# Fitting a helical minibinder to a thioredoxin family protein

This site on a thioredoxin family protein mixes aromatic rings and prolines with charged side chains and exposed loop backbone. A binder has to cover the nonpolar surfaces without stripping water from polar groups it cannot satisfy.

Target sequence: MTVRDPSRRTVLLLAAAAATTGPAASIAAAMPRVALVYVREVGCPYCREWDARIGPIYPKTPEGRRAPIREVEKRDVPAAGLTLARPVRYTPTFVLTLDDRELGRIEGYPGEEFFWARLAKLLELLPGE

Starting minibinder, 63 residues: DKLIKTYLKEMAKYMVFQGDEGEDEKVVKHAADLFGIDVNSKEFQRLLKEYIKIFEEYKKKAQ

In silico complex, binder last:
Amino acid sequence: MTVRDPSRRTVLLLAAAAATTGPAASIAAAMPRVALVYVREVGCPYCREWDARIGPIYPKTPEGRRAPIREVEKRDVPAAGLTLARPVRYTPTFVLTLDDRELGRIEGYPGEEFFWARLAKLLELLPGE
Amino acid sequence: DKLIKTYLKEMAKYMVFQGDEGEDEKVVKHAADLFGIDVNSKEFQRLLKEYIKIFEEYKKKAQ
Repeated sequence: MTVRDPSRRTVLLLAAAAATTGPAASIAAAMPRVALVYVREVGCPYCREWDARIGPIYPKTPEGRRAPIREVEKRDVPAAGLTLARPVRYTPTFVLTLDDRELGRIEGYPGEEFFWARLAKLLELLPGE
Repeated sequence: DKLIKTYLKEMAKYMVFQGDEGEDEKVVKHAADLFGIDVNSKEFQRLLKEYIKIFEEYKKKAQ
């Protein structure tokens, strides 16, 4: 795969091995916290559709157990303690976070089948796949 | 091909609802990623033109 091509700068940053010296001592640290941040708001028809079709089953799925839902009102996003790649402009927006840092997102709702397909691709961003 | 078009229709419908016309390429890039299409390909350009057409059709319906 081409993951390594222009990222070879990362190879030299592997002198960053020095950076791993300190963190290695925290192996006993708790497992990284994964969440799917579901940004919603009142009067959002596509949120209503997601709530009806996906919401009841999501926590029962492997995907839902891997990335539990954290509901956040759109107006509350700035105070939610998240490090986002960009502002949230749409509802619903689903942000995959690792320790509150955005790895990727699904903006909008493309229907039930494609939500799961998009989520599967998104979850590939998690360590340990 | 039918699944890709269905995806583009769902996203066009959503983006028309949002009133956002500036995200065409991003929508199609996500579709390309999902369906394994090279963003530098002729197929990508065809999908982009198709998405814009679909978007305009839904925009007319929403008015």

The structures here are computed rather than measured, so every effect on binding is a prediction. Each step makes one mutation in the parent sequence, meaning the best design up to that point.

## p.Lys13Tyr

This mutation in the binder's first helix is predicted to be severely damaging. Lys13 only grazes target Tyr46, yet with tyrosine the binder cannot be placed reliably. So slight a contact does not explain the result. The parent sequence keeps its lysine.

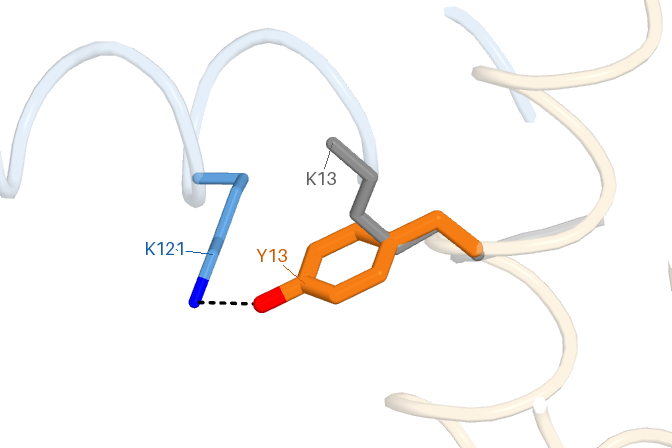
p.Lys13Tyr with the old binder laid onto the new pose, showing the old side chain in gray, the new in orange and target Lys121 in blue. In every panel, a dashed line is a polar contact in that particular model; only those that persist from model to model count as bonds in the text.

## p.Asp33Trp

Predicted binding is reduced by tryptophan at this position in the second helix. Binder Asp33 forms a salt bridge with target Lys121, which a bulky, neutral indole cannot reproduce. The lost charge pair is a plausible cause, although the mutant's placement is uncertain. Asp33 stays.

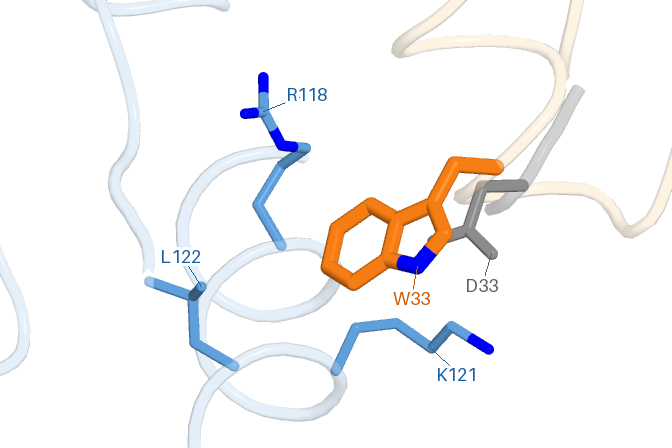
p.Asp33Trp beside target Arg118, Lys121 and Leu122.

## p.Lys13Val

Valine in place of binder Lys13 is predicted to weaken binding greatly and is not kept. Again a glancing contact with target Tyr46 gives way to an unreliable complex. Both valine and tyrosine remove a charge and favor helices less than lysine does, so the cause may lie within the binder itself.

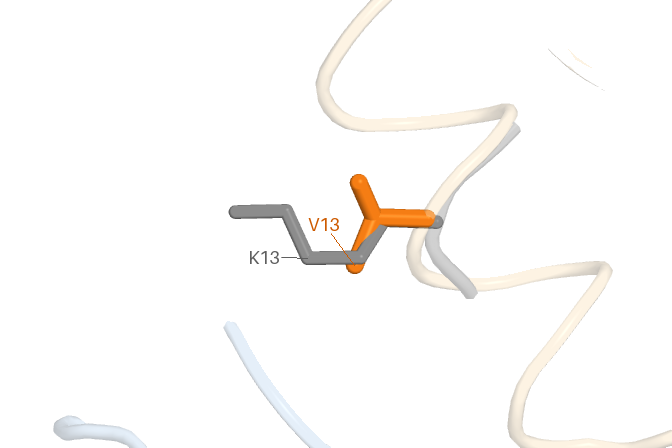
p.Lys13Val, with the old binder superimposed on the new pose.

## p.Tyr14Phe

Removing the hydroxyl from binder Tyr14 is predicted to strengthen binding. The tyrosine, in the first helix, lies against target Tyr46, Tyr90 and Gly108 and hydrogen-bonds to the backbone of Thr91. Phenylalanine keeps that packing and gives up the bond. Presumably the bond does not repay the cost of taking the hydroxyl out of water. Phe14 enters the parent sequence.

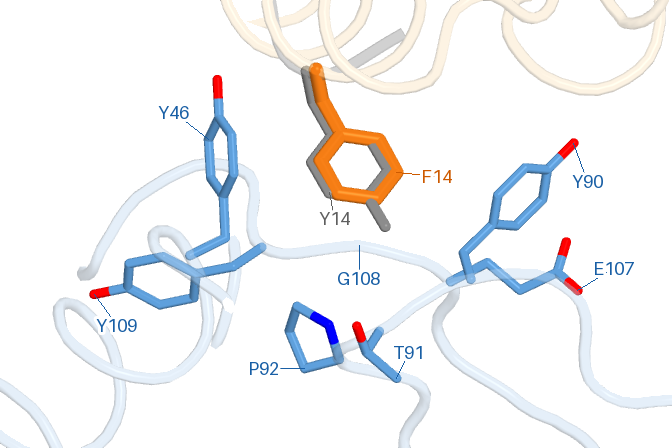
p.Tyr14Phe among target Tyr46, Tyr90, Thr91 and Gly108.

## p.His30Asn

Predicted binding is improved when asparagine replaces this histidine in the second helix. Both side chains rest against target Arg118, so the contacts offer no clear explanation. A smaller, neutral amide may simply sit more comfortably beside the arginine. Asn30 is carried forward with Phe14.

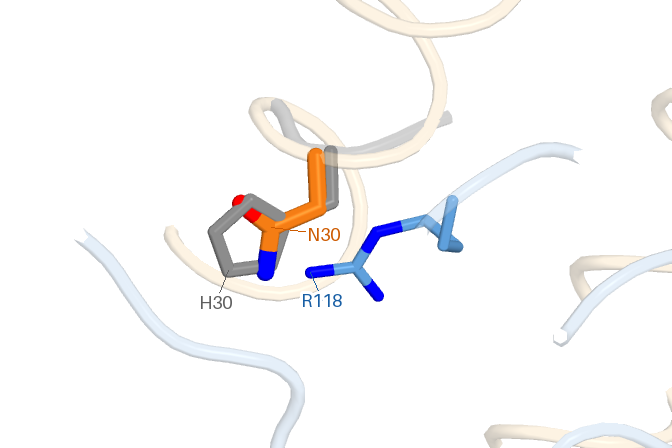
p.His30Asn next to target Arg118.

## p.Phe14Leu

Leucine at binder position 14 is predicted to be highly damaging. In the parent sequence, Phe14 fits against target Tyr46, Tyr90, Thr91 and Gly108, whereas the leucine variant has no dependable binding mode. Leucine is also hydrophobic, which suggests that the ring's size and flatness matter. Phe14 remains.

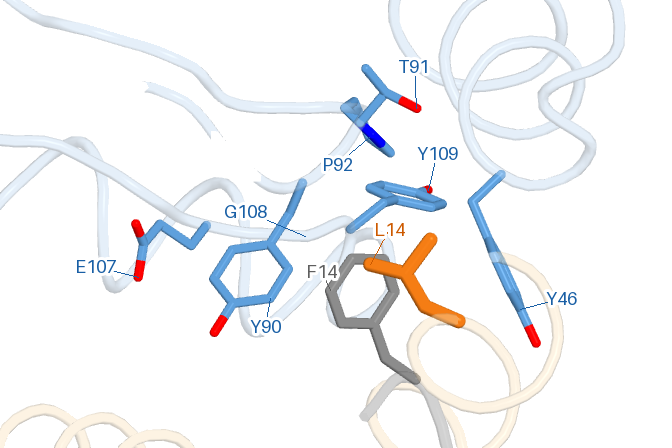
p.Phe14Leu with target Tyr46, Tyr90, Thr91 and Gly108.

## p.Glu23Gln

Neutralizing Glu23, early in the binder's second helix, is predicted to be tolerated, with essentially no change. At this stage the glutamate only brushes target Tyr90, and glutamine makes similarly faint contact with Arg89 and Tyr90. There seems little to gain or lose, and the parent sequence retains Glu23.

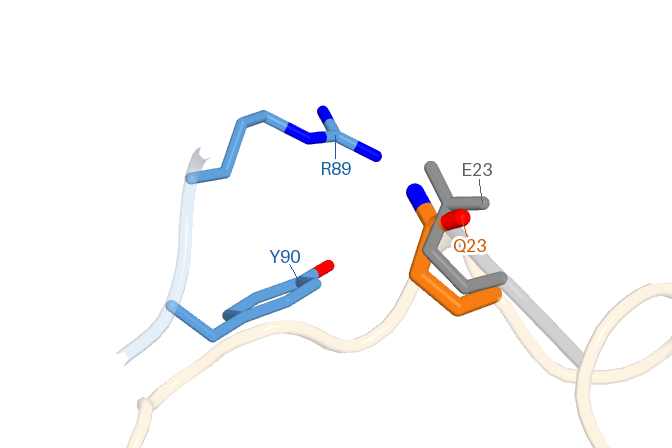
p.Glu23Gln near target Arg89 and Tyr90.

## p.Thr6Trp

A tryptophan near the start of the first helix is predicted to weaken binding. Binder Thr6 already leans on target Phe114, and the much larger indole meets the same residue without finding another partner. The extra bulk may be awkward to accommodate, though the contacts do not establish that. Thr6 is kept.

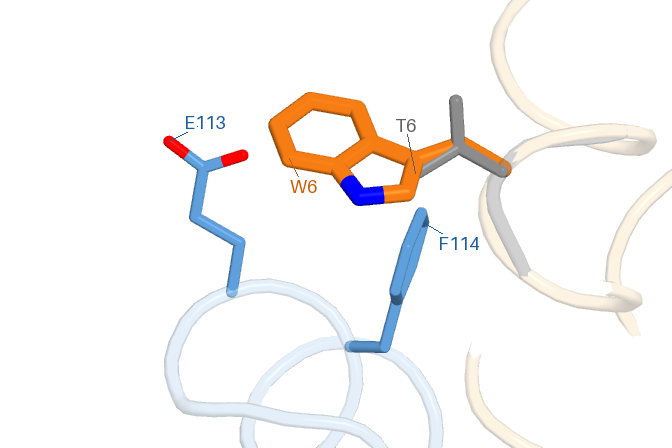
p.Thr6Trp beside target Glu113 and Phe114.

## p.Gln18Leu

Predicted binding is sharply reduced by leucine at the far end of the first helix. Both binder Gln18 and its replacement lie against target Tyr90, so no lost packing partner accounts for it. The polar amide may suit the nearby loop backbone better than a branched hydrocarbon does. The mutation is dropped.

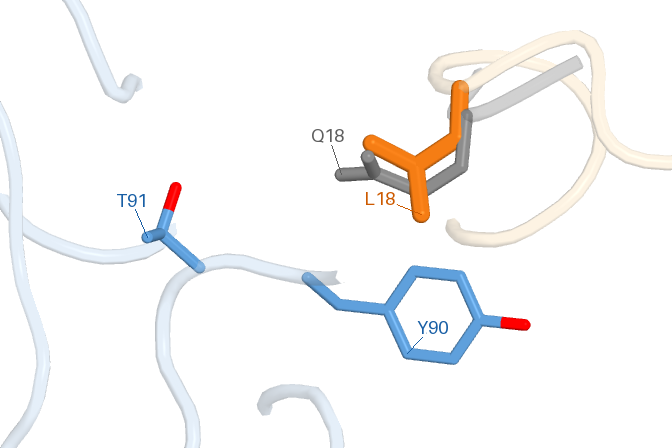
p.Gln18Leu with target Tyr90 and Thr91.

## p.Leu34Ala

Trimming this second-helix leucine to alanine is predicted to be very damaging. Binder Leu34 covers target Ala117 and Arg118, while alanine touches Phe114 instead. The change spreads: binder Leu3 and Phe35 pick up target Glu113 and Phe114, respectively, but binder Thr6 leaves Phe114, and Tyr7 loses both its packing and its hydrogen bond with Arg118. Leucine's bulk appears to set how both helices sit on the target, and it stays.

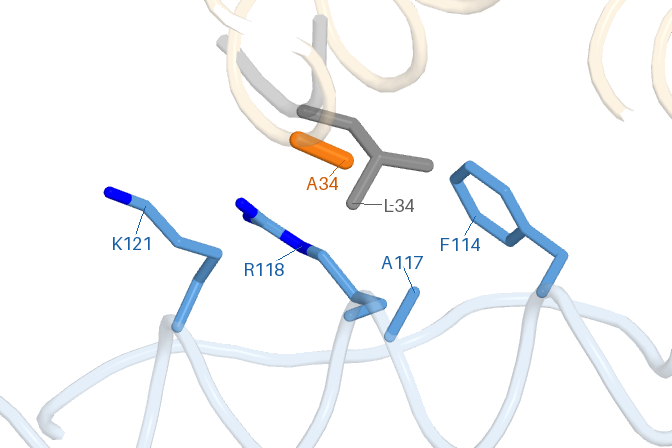
p.Leu34Ala among target Phe114, Ala117, Arg118 and Lys121.

## p.Glu10Ile

With isoleucine at this first-helix position, predicted binding is about unchanged. Binder Glu10 rests on target Pro110. Isoleucine keeps that contact and also reaches Phe114, but binder Phe14 loses touch with target Thr91. The gain and loss may cancel, and the parent sequence is left as it is.

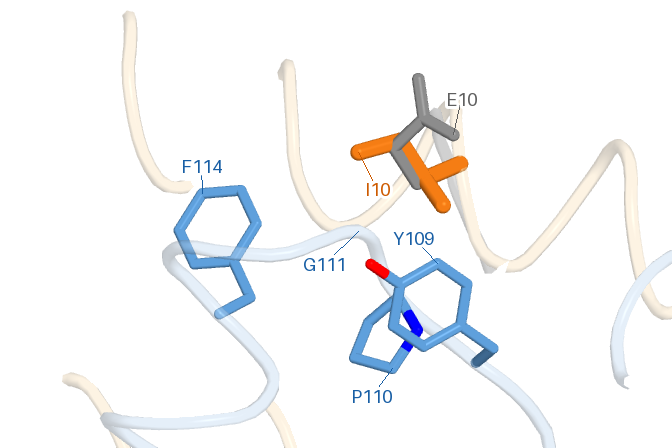
p.Glu10Ile beside target Tyr109, Pro110, Gly111 and Phe114.

## p.Asp20Ala

Alanine in the loop between the first two helices is predicted to be advantageous. Binder Asp20 packs against target Tyr90 and hydrogen-bonds to it, while alanine keeps only the packing. Its neighbors adjust, however: binder Glu23 now packs and hydrogen-bonds with Tyr90, and binder Gln18 gains a hydrogen bond to the backbone of target Thr91. Removing the carboxylate seems to let them settle against the target loop. Ala20 joins the parent sequence.

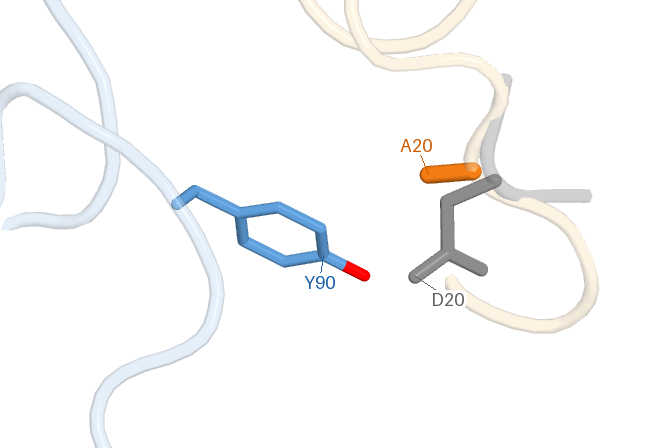
p.Asp20Ala next to target Tyr90.

## p.Asp33Gln

Exchanging binder Asp33 for glutamine is predicted to weaken binding substantially. The salt bridge to target Lys121 disappears, and the amide finds no lasting contact in its place. Together with the tryptophan result, this points to the negative charge as the useful feature. Asp33 is retained.

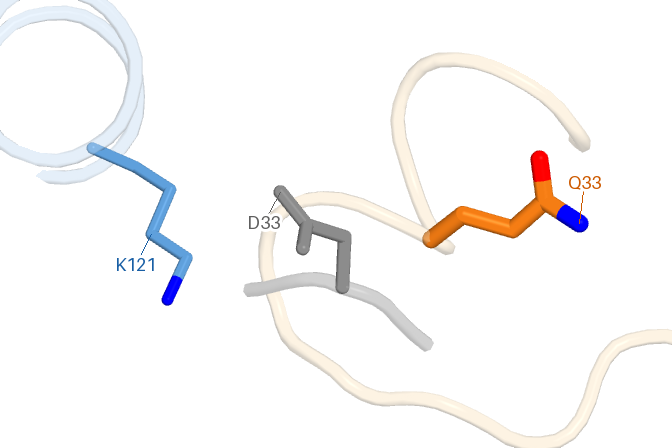
p.Asp33Gln with target Lys121.

## p.Phe14Ile

Predicted binding is greatly reduced with isoleucine at binder position 14. Of the ring's target partners, only Tyr46 remains, with Tyr109 and Pro110 replacing Tyr90, Thr91 and Gly108. Binder Glu10 also leaves target Pro110, and binder Met15 leaves Tyr90. The shorter, branched side chain apparently seats the helix differently, and it is not adopted.

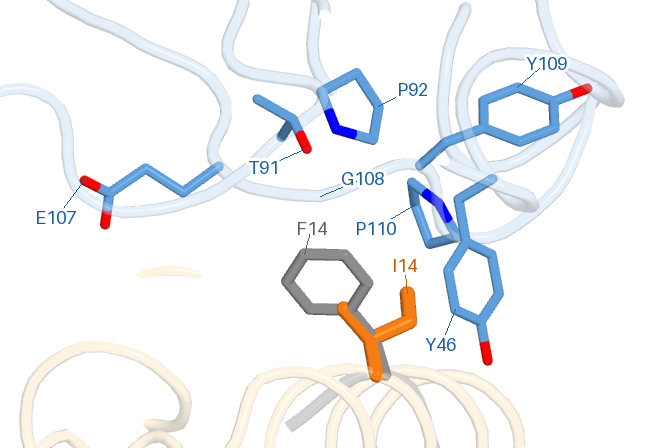
p.Phe14Ile among target Tyr46, Thr91, Gly108, Tyr109 and Pro110.

## p.Tyr7Met

Methionine at this first-helix position is predicted to be damaging. Binder Tyr7 spans target Pro110, Phe114 and Arg118 and hydrogen-bonds to the arginine. Methionine preserves packing with Phe114 and Arg118 but loses the proline contact and the bond, which probably accounts for the decline. Tyr7 stays.

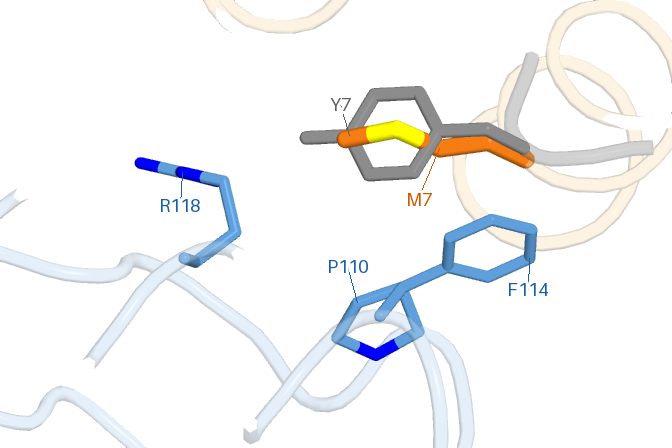
p.Tyr7Met beside target Pro110, Phe114 and Arg118.

## p.Phe14Arg

Arginine in place of binder Phe14 is predicted to weaken binding severely. The ring's fit against target Tyr46, Tyr90, Thr91 and Gly108 gives way to a poorly defined complex. Burying a charge is likely to be costly where even a hydroxyl seems unhelpful. The parent sequence keeps phenylalanine.

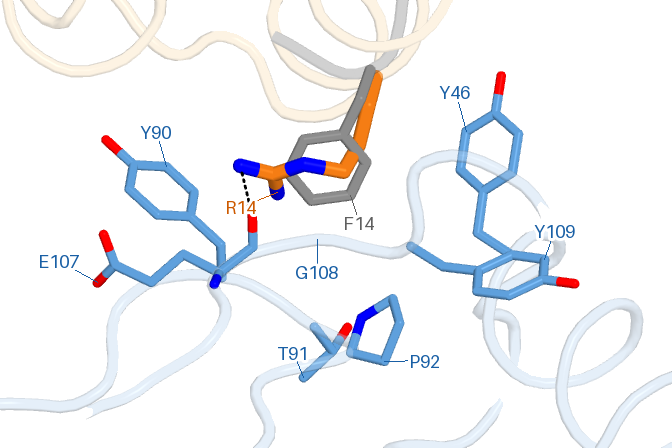
p.Phe14Arg with target Tyr46, Tyr90, Thr91 and Gly108.

## p.Tyr7Asp

Aspartate at binder position 7 is predicted to be strongly damaging and is discarded. No trustworthy arrangement replaces the tyrosine's contacts with target Pro110, Phe114 and Arg118. Aspartate offers little nonpolar surface and may be too short to pair with the arginine from here.

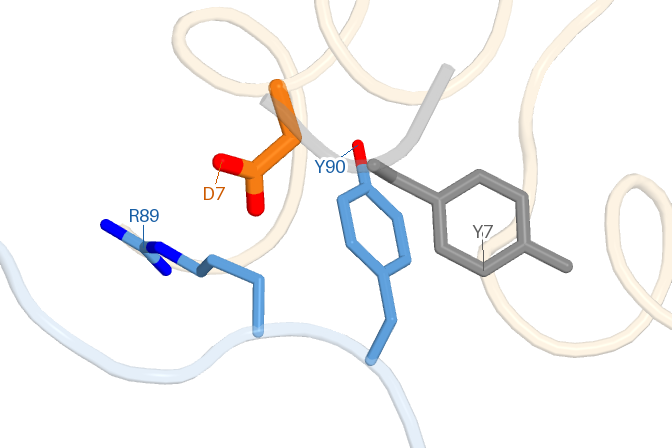
p.Tyr7Asp with target Arg89 and Tyr90, the old binder overlaid on the new pose.

## p.Tyr7Phe

Predicted binding is drastically reduced when binder Tyr7 loses its hydroxyl. Phenylalanine cannot make the side-chain hydrogen bond to target Arg118, and the binder's position becomes uncertain. Methionine also lacks that bond but fares less badly, perhaps because it can flex, so the bond alone is not the whole explanation. Tyr7 remains.

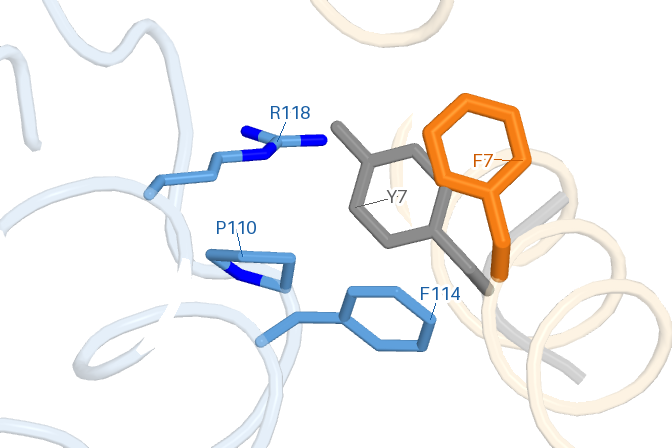
p.Tyr7Phe near target Pro110, Phe114 and Arg118.

## p.Tyr7Glu

Glutamate at binder position 7 is predicted to weaken binding, though less than aspartate does. It touches target Phe114 and forms a salt bridge with Arg118, but lacks tyrosine's packing against Pro110 and Arg118. Binder Asn30 trades its packing on that arginine for a backbone hydrogen bond, and binder Glu23 no longer sits near the like charge of target Glu107. The longer acid seems to recover a polar link without replacing the ring's broad surface. Tyr7 is kept.

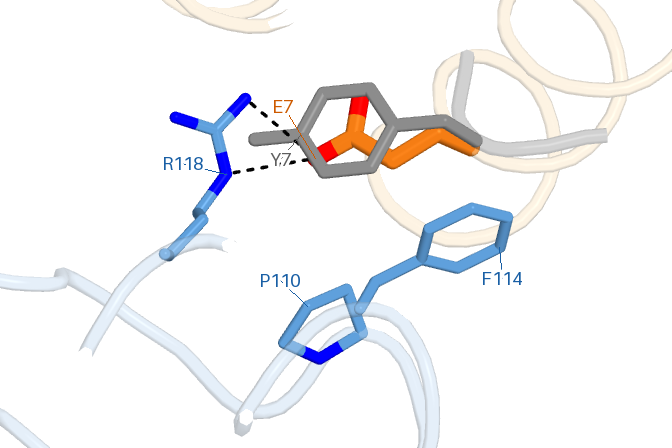
p.Tyr7Glu with target Pro110, Phe114 and Arg118.

## p.Tyr14Phe + p.Asp20Ala + p.His30Asn

The best design overall carries these three mutations. Its predicted binding is much improved over the start, and its interface is modeled with confidence.

Final sequence: DKLIKTYLKEMAKFMVFQGAEGEDEKVVKNAADLFGIDVNSKEFQRLLKEYIKIFEEYKKKAQ

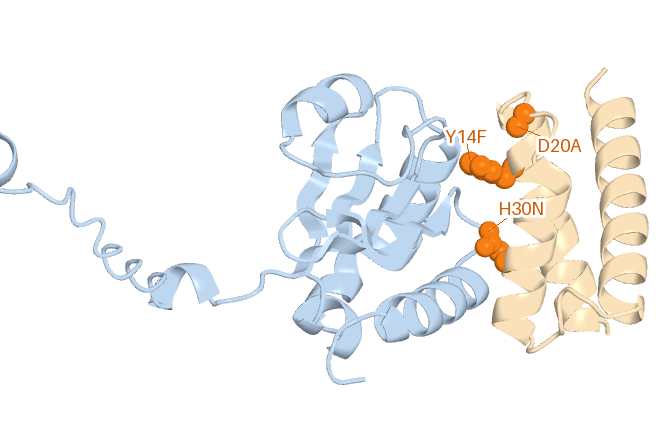
The whole complex, with the target pale blue, the binder pale orange and the side chains of p.Tyr14Phe + p.Asp20Ala + p.His30Asn as orange spheres.

## What this target wants from a binder

The predictions favor two different aromatic anchors on the binder's first helix. Position 14 does best with phenylalanine against target Tyr46, Tyr90, Thr91 and Gly108. Position 7 does best with tyrosine, which covers target Pro110 and Phe114 while hydrogen-bonding to Arg118.

Around target Tyr90 and Thr91, the models prefer glutamine at binder position 18 and a small alanine at 20. On the second helix they favor a compact amide at 30, a negative charge at 33 facing target Lys121, and leucine's bulk at 34.

Binder positions 10 and 23 each tolerate the one substitution tried. The predictions argue against aliphatic or charged replacements for either anchor, removing the Tyr7 hydroxyl, neutralizing Asp33 or shrinking Leu34. They also give no reward for more hydrophobic side chains at binder positions 6, 13 and 18, even though Lys13 hardly meets the target.